The starting design is a nanobody set against ClpS, the adapter protein of the ATP-dependent Clp protease. All structures here are predicted, and all outcomes are computed from their interfaces rather than measured.

Target: MTDKAGDWQEHGPQVEEAPPQVKRPPLFKVIILNDDYTPMDFVVEVLQKFFHMDRARATQVMLHVHTRGEGVCGVFSRDVAETKVNQVNDWSRQHEHPLMCTLKEA

Starting binder: EVQLVESGGRLVRTGGSLRLSCAASGRTDSTYVMGWFRQAPGKEREVVAAILVSVGTAWHADFVKGRFTISRDNAKNTVYLQMNSLKPEDTAVYYCAASRAGIGRRSFAYWGQGTQVTVSS

Backbone model:
């Protein structure tokens, strides 16, 4: 059912390895930005469809975007984050909304 | 056109509680989010809490989590801000605001005149 899949790194067992550590691959936040035209309901739908949030969580993230100007939809590897960004932007344009999705190294 | 009227601001002691009300009237069918903002002298206005009118889902700024709660009365076009464990830092004019359906901050198009909250030592 509903996990925060791909959102955050889980706990790592860093104590088990030698002090010099292998560099971890970078993770990327997928972020949606507010604008003056995209409907709130569309943002909720995007979060449910592409980030698999239930309605309550999607509404919370939507309200965060509305109040703070942007919101994190999830945290992923680079390739997955790029795919999510493209999916959201393409879907938004197909529905004639200017909603912008981008990524930022976490 | 939506009109917003805040009430309930007053002087309270540190640690005290206070409930603010915001009554909305007019064309409220175009109002999607209602929220509370505050502005202390010499500071920028900041968002405190917001609520989605249709279903009551709430959002709270981190600096008020656990102390303030936004809520709404399903029988009225009224939202409330319950303020507990008040601190002198909470002293400000509190504004009610209402947003149209757009996701952007400029969609907060309707504002009340504000109500003063003062928290004394």

Numbering is sequential along each chain, with no antibody scheme. The binder's CDR3 lies along the target's N34–P39 loop, hydrogen bonding backbone to backbone, while its I103 reaches between that loop and helical target residues including V43, M62, V65 and H66. Binder S99 and F108 also meet H66, and binder R106 forms a salt bridge with target D36. From CDR2, W59 rests on target L63, H64, T67 and R68.

The first design changes G102→K in CDR3, and predicted affinity rises sharply. Glycine only grazes target T38, M40 and H66, whereas lysine packs against target Y37. Its long methylene chain suits an aromatic face, which probably explains the gain. This design becomes the parent, the best so far and the base for further changes.

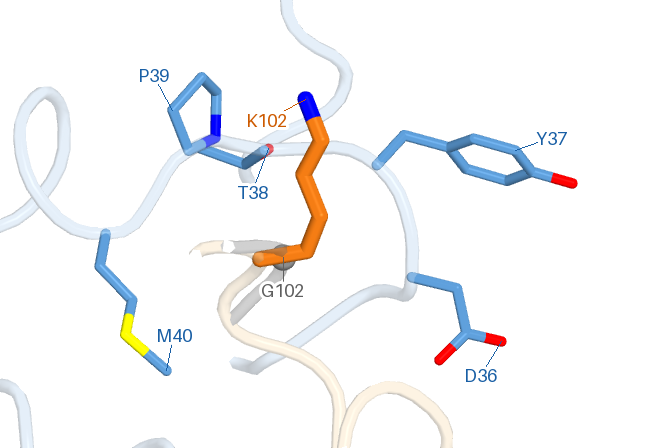
G102→K beside target D36, Y37, T38, P39 and M40, with the old side chain gray, the new one orange and target residues blue. Each close-up shows one of several predicted models, with close polar atoms joined by dashes; the discussion ignores those that don't recur across predictions.

With Y32→N in CDR1, predicted binding is weaker. In the parent, tyrosine lies against target M40 and hydrogen bonds to target D41. The shorter asparagine still meets M40 but loses the bond, and several CDR3 backbone bonds rearrange, so the cost may not be purely local. Y32 stays.

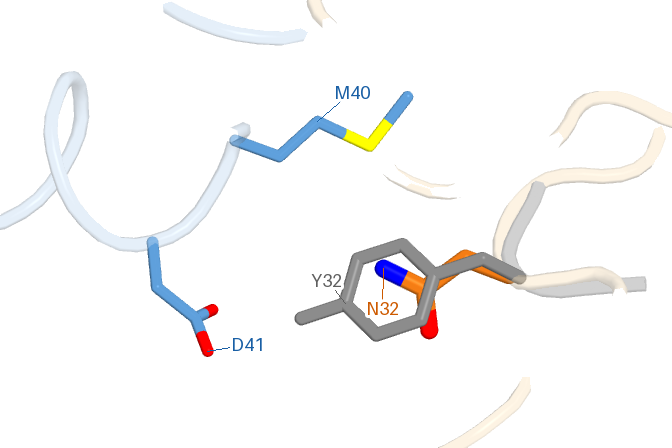
Y32→N beside target M40 and D41.

G104→N in CDR3 scores far below the parent. The glycine backbone hydrogen bonds to that of target D35, while the asparagine variant cannot be placed reliably on the target. The loop may need glycine's small size or unusual backbone angles here, and the change is dropped.

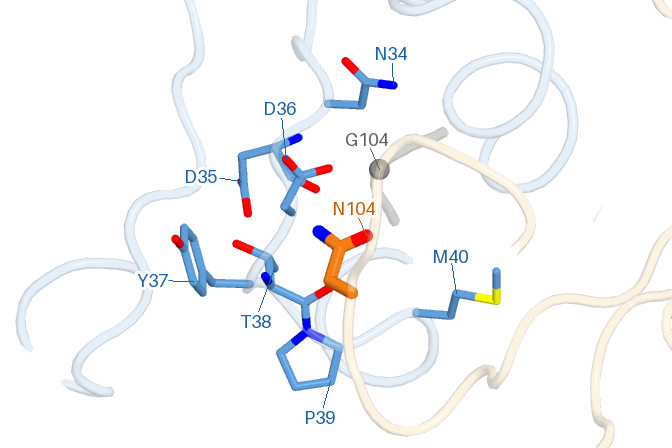
G104→N laid onto the parent's pose, with target residues N34 through M40.

Changing L52→V in CDR2 is predicted to destabilize the complex. Leucine rests on target T59, and the shorter, β-branched valine meets target L63 instead. Both are hydrophobic, so reach or shape is the likelier cause. The parent keeps leucine.

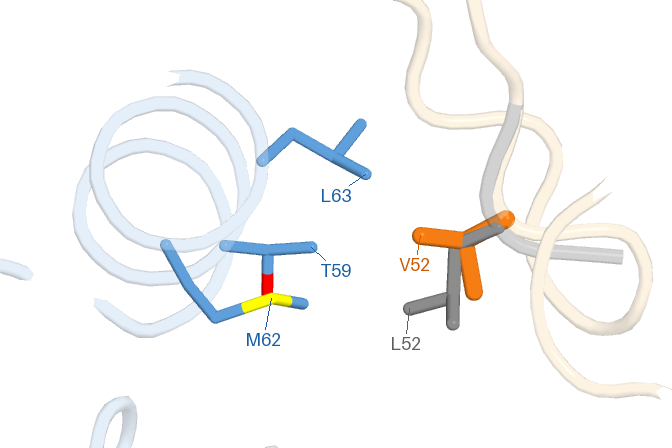
L52→V near target T59, M62 and L63.

For I103→S in CDR3, predicted affinity falls steeply. Isoleucine nestles among target N34, D35, T38, V43, M62, V65 and H66, with its backbone bonded to T38 and H66. Serine yields no dependable binding arrangement, plausibly because a small hydroxyl side chain leaves this partly hydrophobic pocket unfilled. I103 is retained.

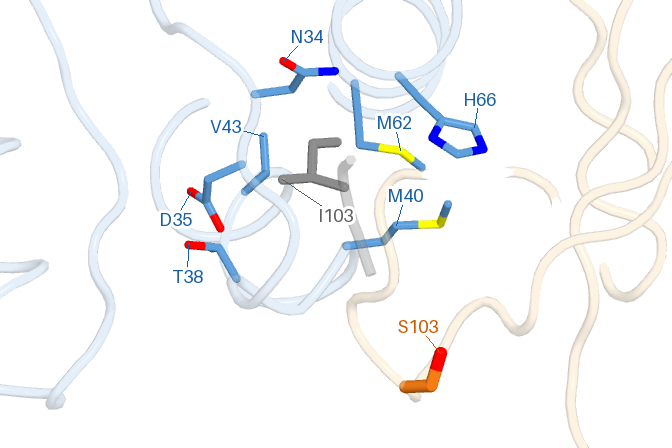
I103→S laid onto the parent's pose, among target N34, D35, T38, M40, V43, M62 and H66.

S99→Q, near the start of CDR3, makes a much poorer predicted binder. Serine hydrogen bonds to target H66, but with glutamine the binder's placement becomes uncertain. Glutamine can also form hydrogen bonds, which suggests that its extra length is the difficulty. Serine stays.

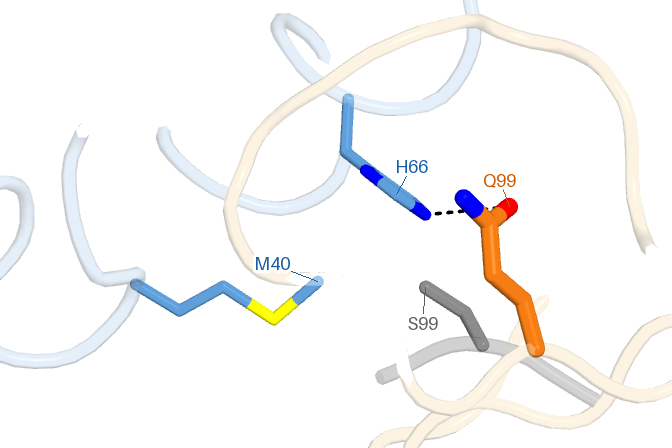
S99→Q beside target M40 and H66.

The design with A50→S in CDR2 scores far below the parent. Alanine lightly brushes target L63 and T67. Serine adds a hydrogen bond to T67 and binder R106 gains a backbone bond to target D36, while binder L52 loses its packing on target T59. These contacts do not explain so large a drop, though partly burying a hydroxyl may cost more than its bond returns. The change is discarded.

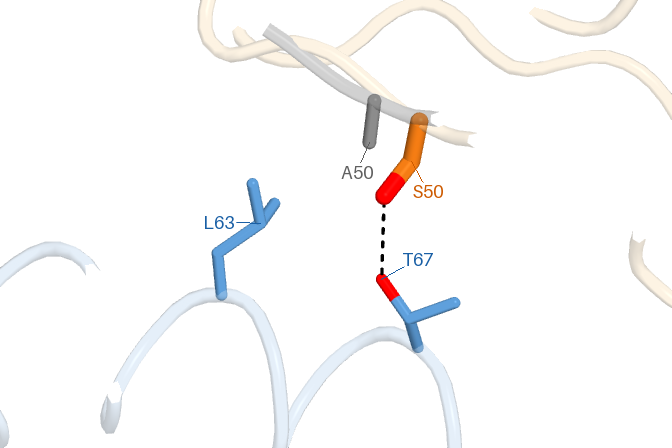
A50→S beside target L63 and T67.

R105→P in CDR3 is predicted to stabilize the complex. Both residues only skim target N34, D36 and H66, and the main differences lie next door. The backbone of binder I103 gains hydrogen bonds to the backbones of target D35 and D36, and binder G104 takes over its bond to H66. Some packing goes, between binder V33 and H66 and between I103 and D35. Proline restricts the backbone and may hold CDR3 in a shape that pairs better with the target loop. The new parent carries K102 and P105.

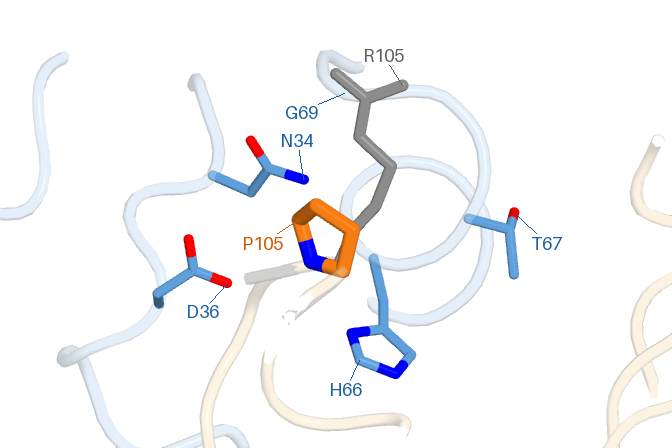
R105→P near target N34, D36, H66, T67 and G69.

With I103→L, predicted binding is much weaker. Leucine touches the same pocket residues as isoleucine, but the backbone bond to target D35 disappears and binder K102 no longer packs against target Y37. Moving the side chain's branch point seems enough to unsettle the surrounding loop, even at equal size and similar hydrophobicity. Isoleucine remains.

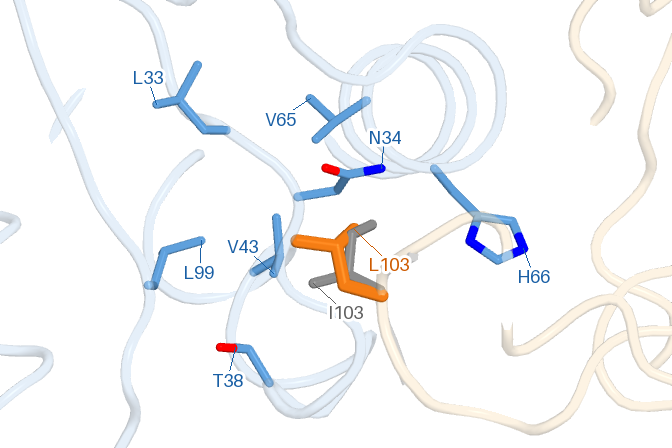
I103→L among target L33, N34, T38, V43, V65, H66 and L99.

R100→G in CDR3 leaves predicted affinity about level. Either residue makes only glancing contact with target M40. Binder V33 regains its packing on target H66, while binder Y32 loses its contacts with target M40 and D41. These shifts may offset each other, or those Y32 contacts may matter less than Y32→N suggests. The parent is unchanged.

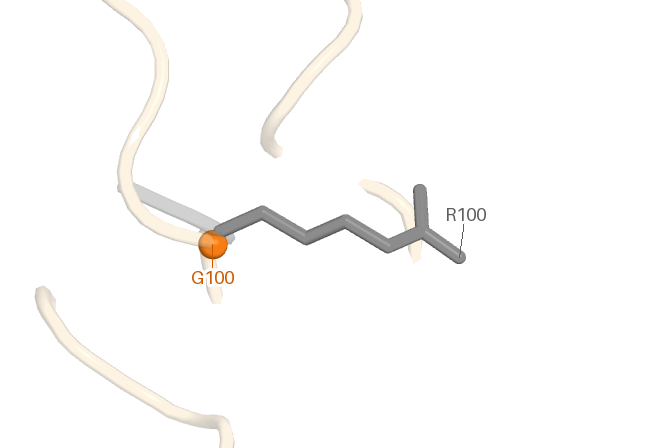
R100→G, with no target residue close enough to draw.

I103→Y gives a far poorer predicted binder. Isoleucine fills the pocket while its backbone pairs with target D35, D36 and T38; with tyrosine, no credible docked structure emerges. The phenol ring is probably too bulky. Taken with serine and leucine, this points to a pocket that selects for shape as well as hydrophobicity, and I103 stays.

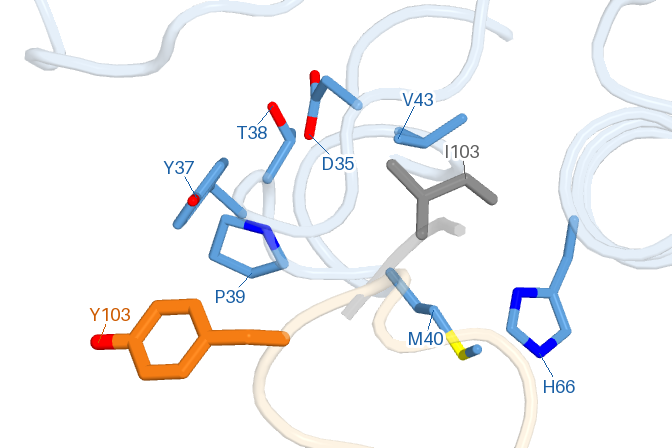
I103→Y laid onto the parent's pose, among target D35, Y37, T38, P39, M40, V43 and H66.

A58→L in CDR2 scores about the same as the parent. Alanine sits at the fringe of target Q60 and L63, and leucine still only grazes L63, so its added hydrophobic surface appears to go unused. Elsewhere, binder V33 gains packing on target H66 and binder L52 loses it on target T59. The change is not carried forward.

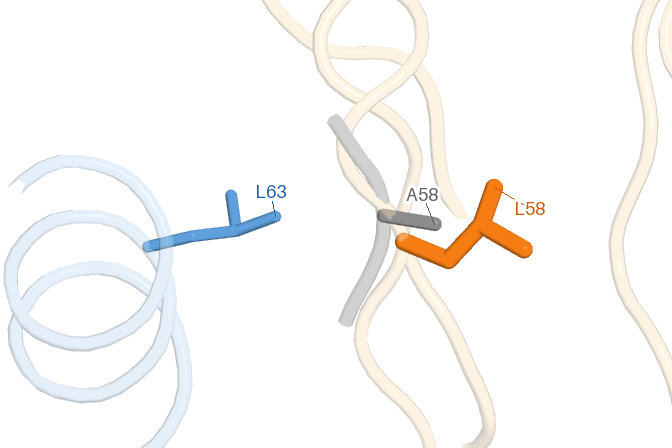
A58→L beside target L63.

On changing F108→W in CDR3, predicted affinity rises. Phenylalanine packs against target H66, and tryptophan preserves that packing while adding a hydrogen bond to the same residue. The indole offers both a broad aromatic face and an NH donor, a likely source of the gain. W108 joins K102 and P105 in the parent.

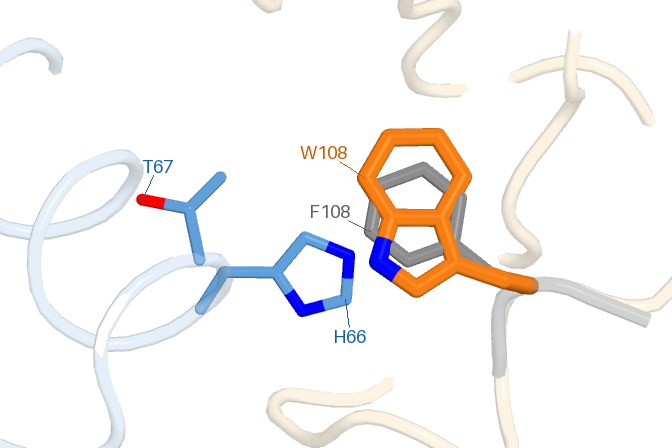
F108→W beside target H66 and T67.

G104→T is predicted to destabilize the complex severely. Glycine's backbone bonds to target H66, whereas threonine holds no consistent contact. The losses spread along CDR3: S99 loses its bond to H66, A101 its backbone bond to target M40, and K102 its packing on target Y37. As with asparagine, a side chain here seems incompatible with the loop's close fit. Glycine is kept.

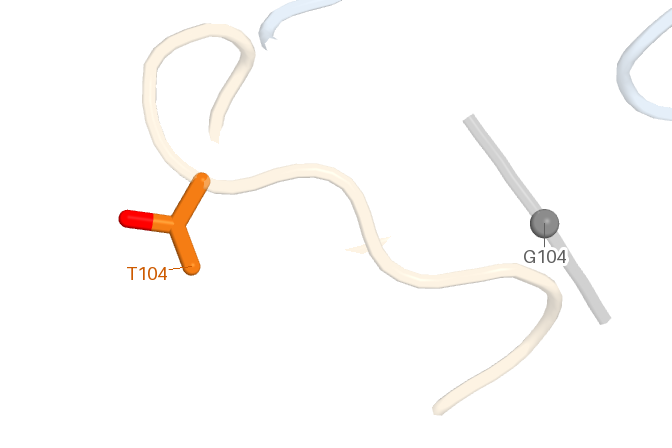
G104→T, with the parent laid onto the new pose and no target residue close enough to draw.

With R106→K in CDR3, predicted binding is essentially unchanged. Lysine keeps arginine's packing and backbone hydrogen bond with target D36 but lacks the salt bridge. That bridge may add little, or lysine's positive charge may still complement the aspartate from farther away. The parent retains arginine.

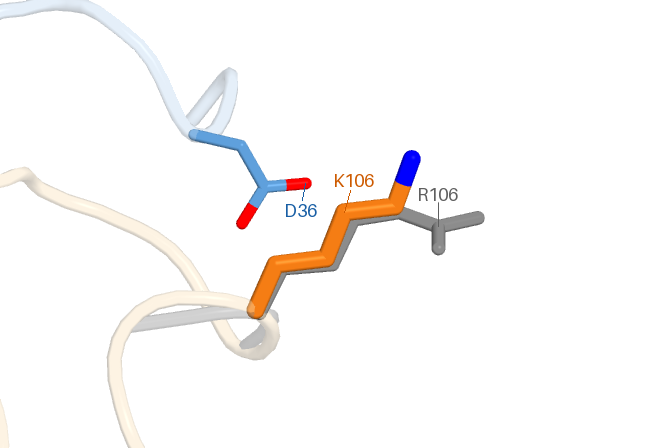
R106→K beside target D36.

R100→G, now made on the parent carrying W108, again scores about level. Both residues scarcely reach target M40, and this time no other contacts shift. The arginine side chain appears to contribute little, and the parent stands.

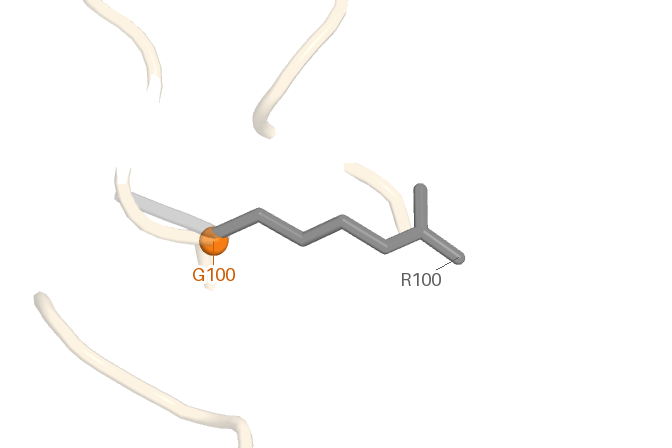
R100→G in the W108 parent, with no target residue near enough to show.

The best design overall combines G102→K, R105→P and F108→W, and its predicted binding is far stronger than that of the start.

Final binder: EVQLVESGGRLVRTGGSLRLSCAASGRTDSTYVMGWFRQAPGKEREVVAAILVSVGTAWHADFVKGRFTISRDNAKNTVYLQMNSLKPEDTAVYYCAASRAKIGPRSWAYWGQGTQVTVSS

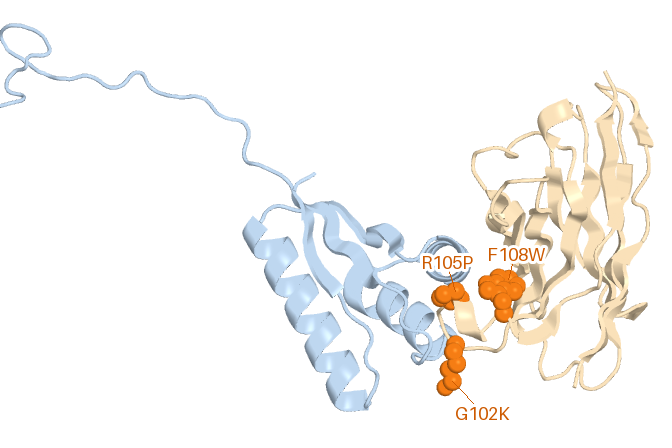
The whole final complex, with the target pale blue, the binder pale orange and the changed side chains K102, P105 and W108 as orange spheres.

Against ClpS, the predictions favor a CDR3 whose backbone pairs with target D35, D36, T38 and M40 and seats isoleucine 103 in the pocket lined by target V43, M62, V65 and H66. Around it, they favor lysine at binder position 102 to lie on target Y37, glycine at 104, and proline at 105, probably to set the loop's shape. Target H66 is best met by a small serine at binder position 99 and a hydrogen-bonding aromatic, tryptophan, at 108. Either arginine or lysine at 106 suits target D36.

Outside CDR3, the binder's Y32, A50 and L52 are preferred to the replacements tried, and its W59 covers the target helix around L63 and H64, although no change tests it. Binder positions 58 and 100 tolerate the changes made but gain nothing. The predictions argue against reshaping I103, even to leucine, adding a side chain at 104, lengthening 99, placing a hydroxyl at 50, or shortening 32 or 52.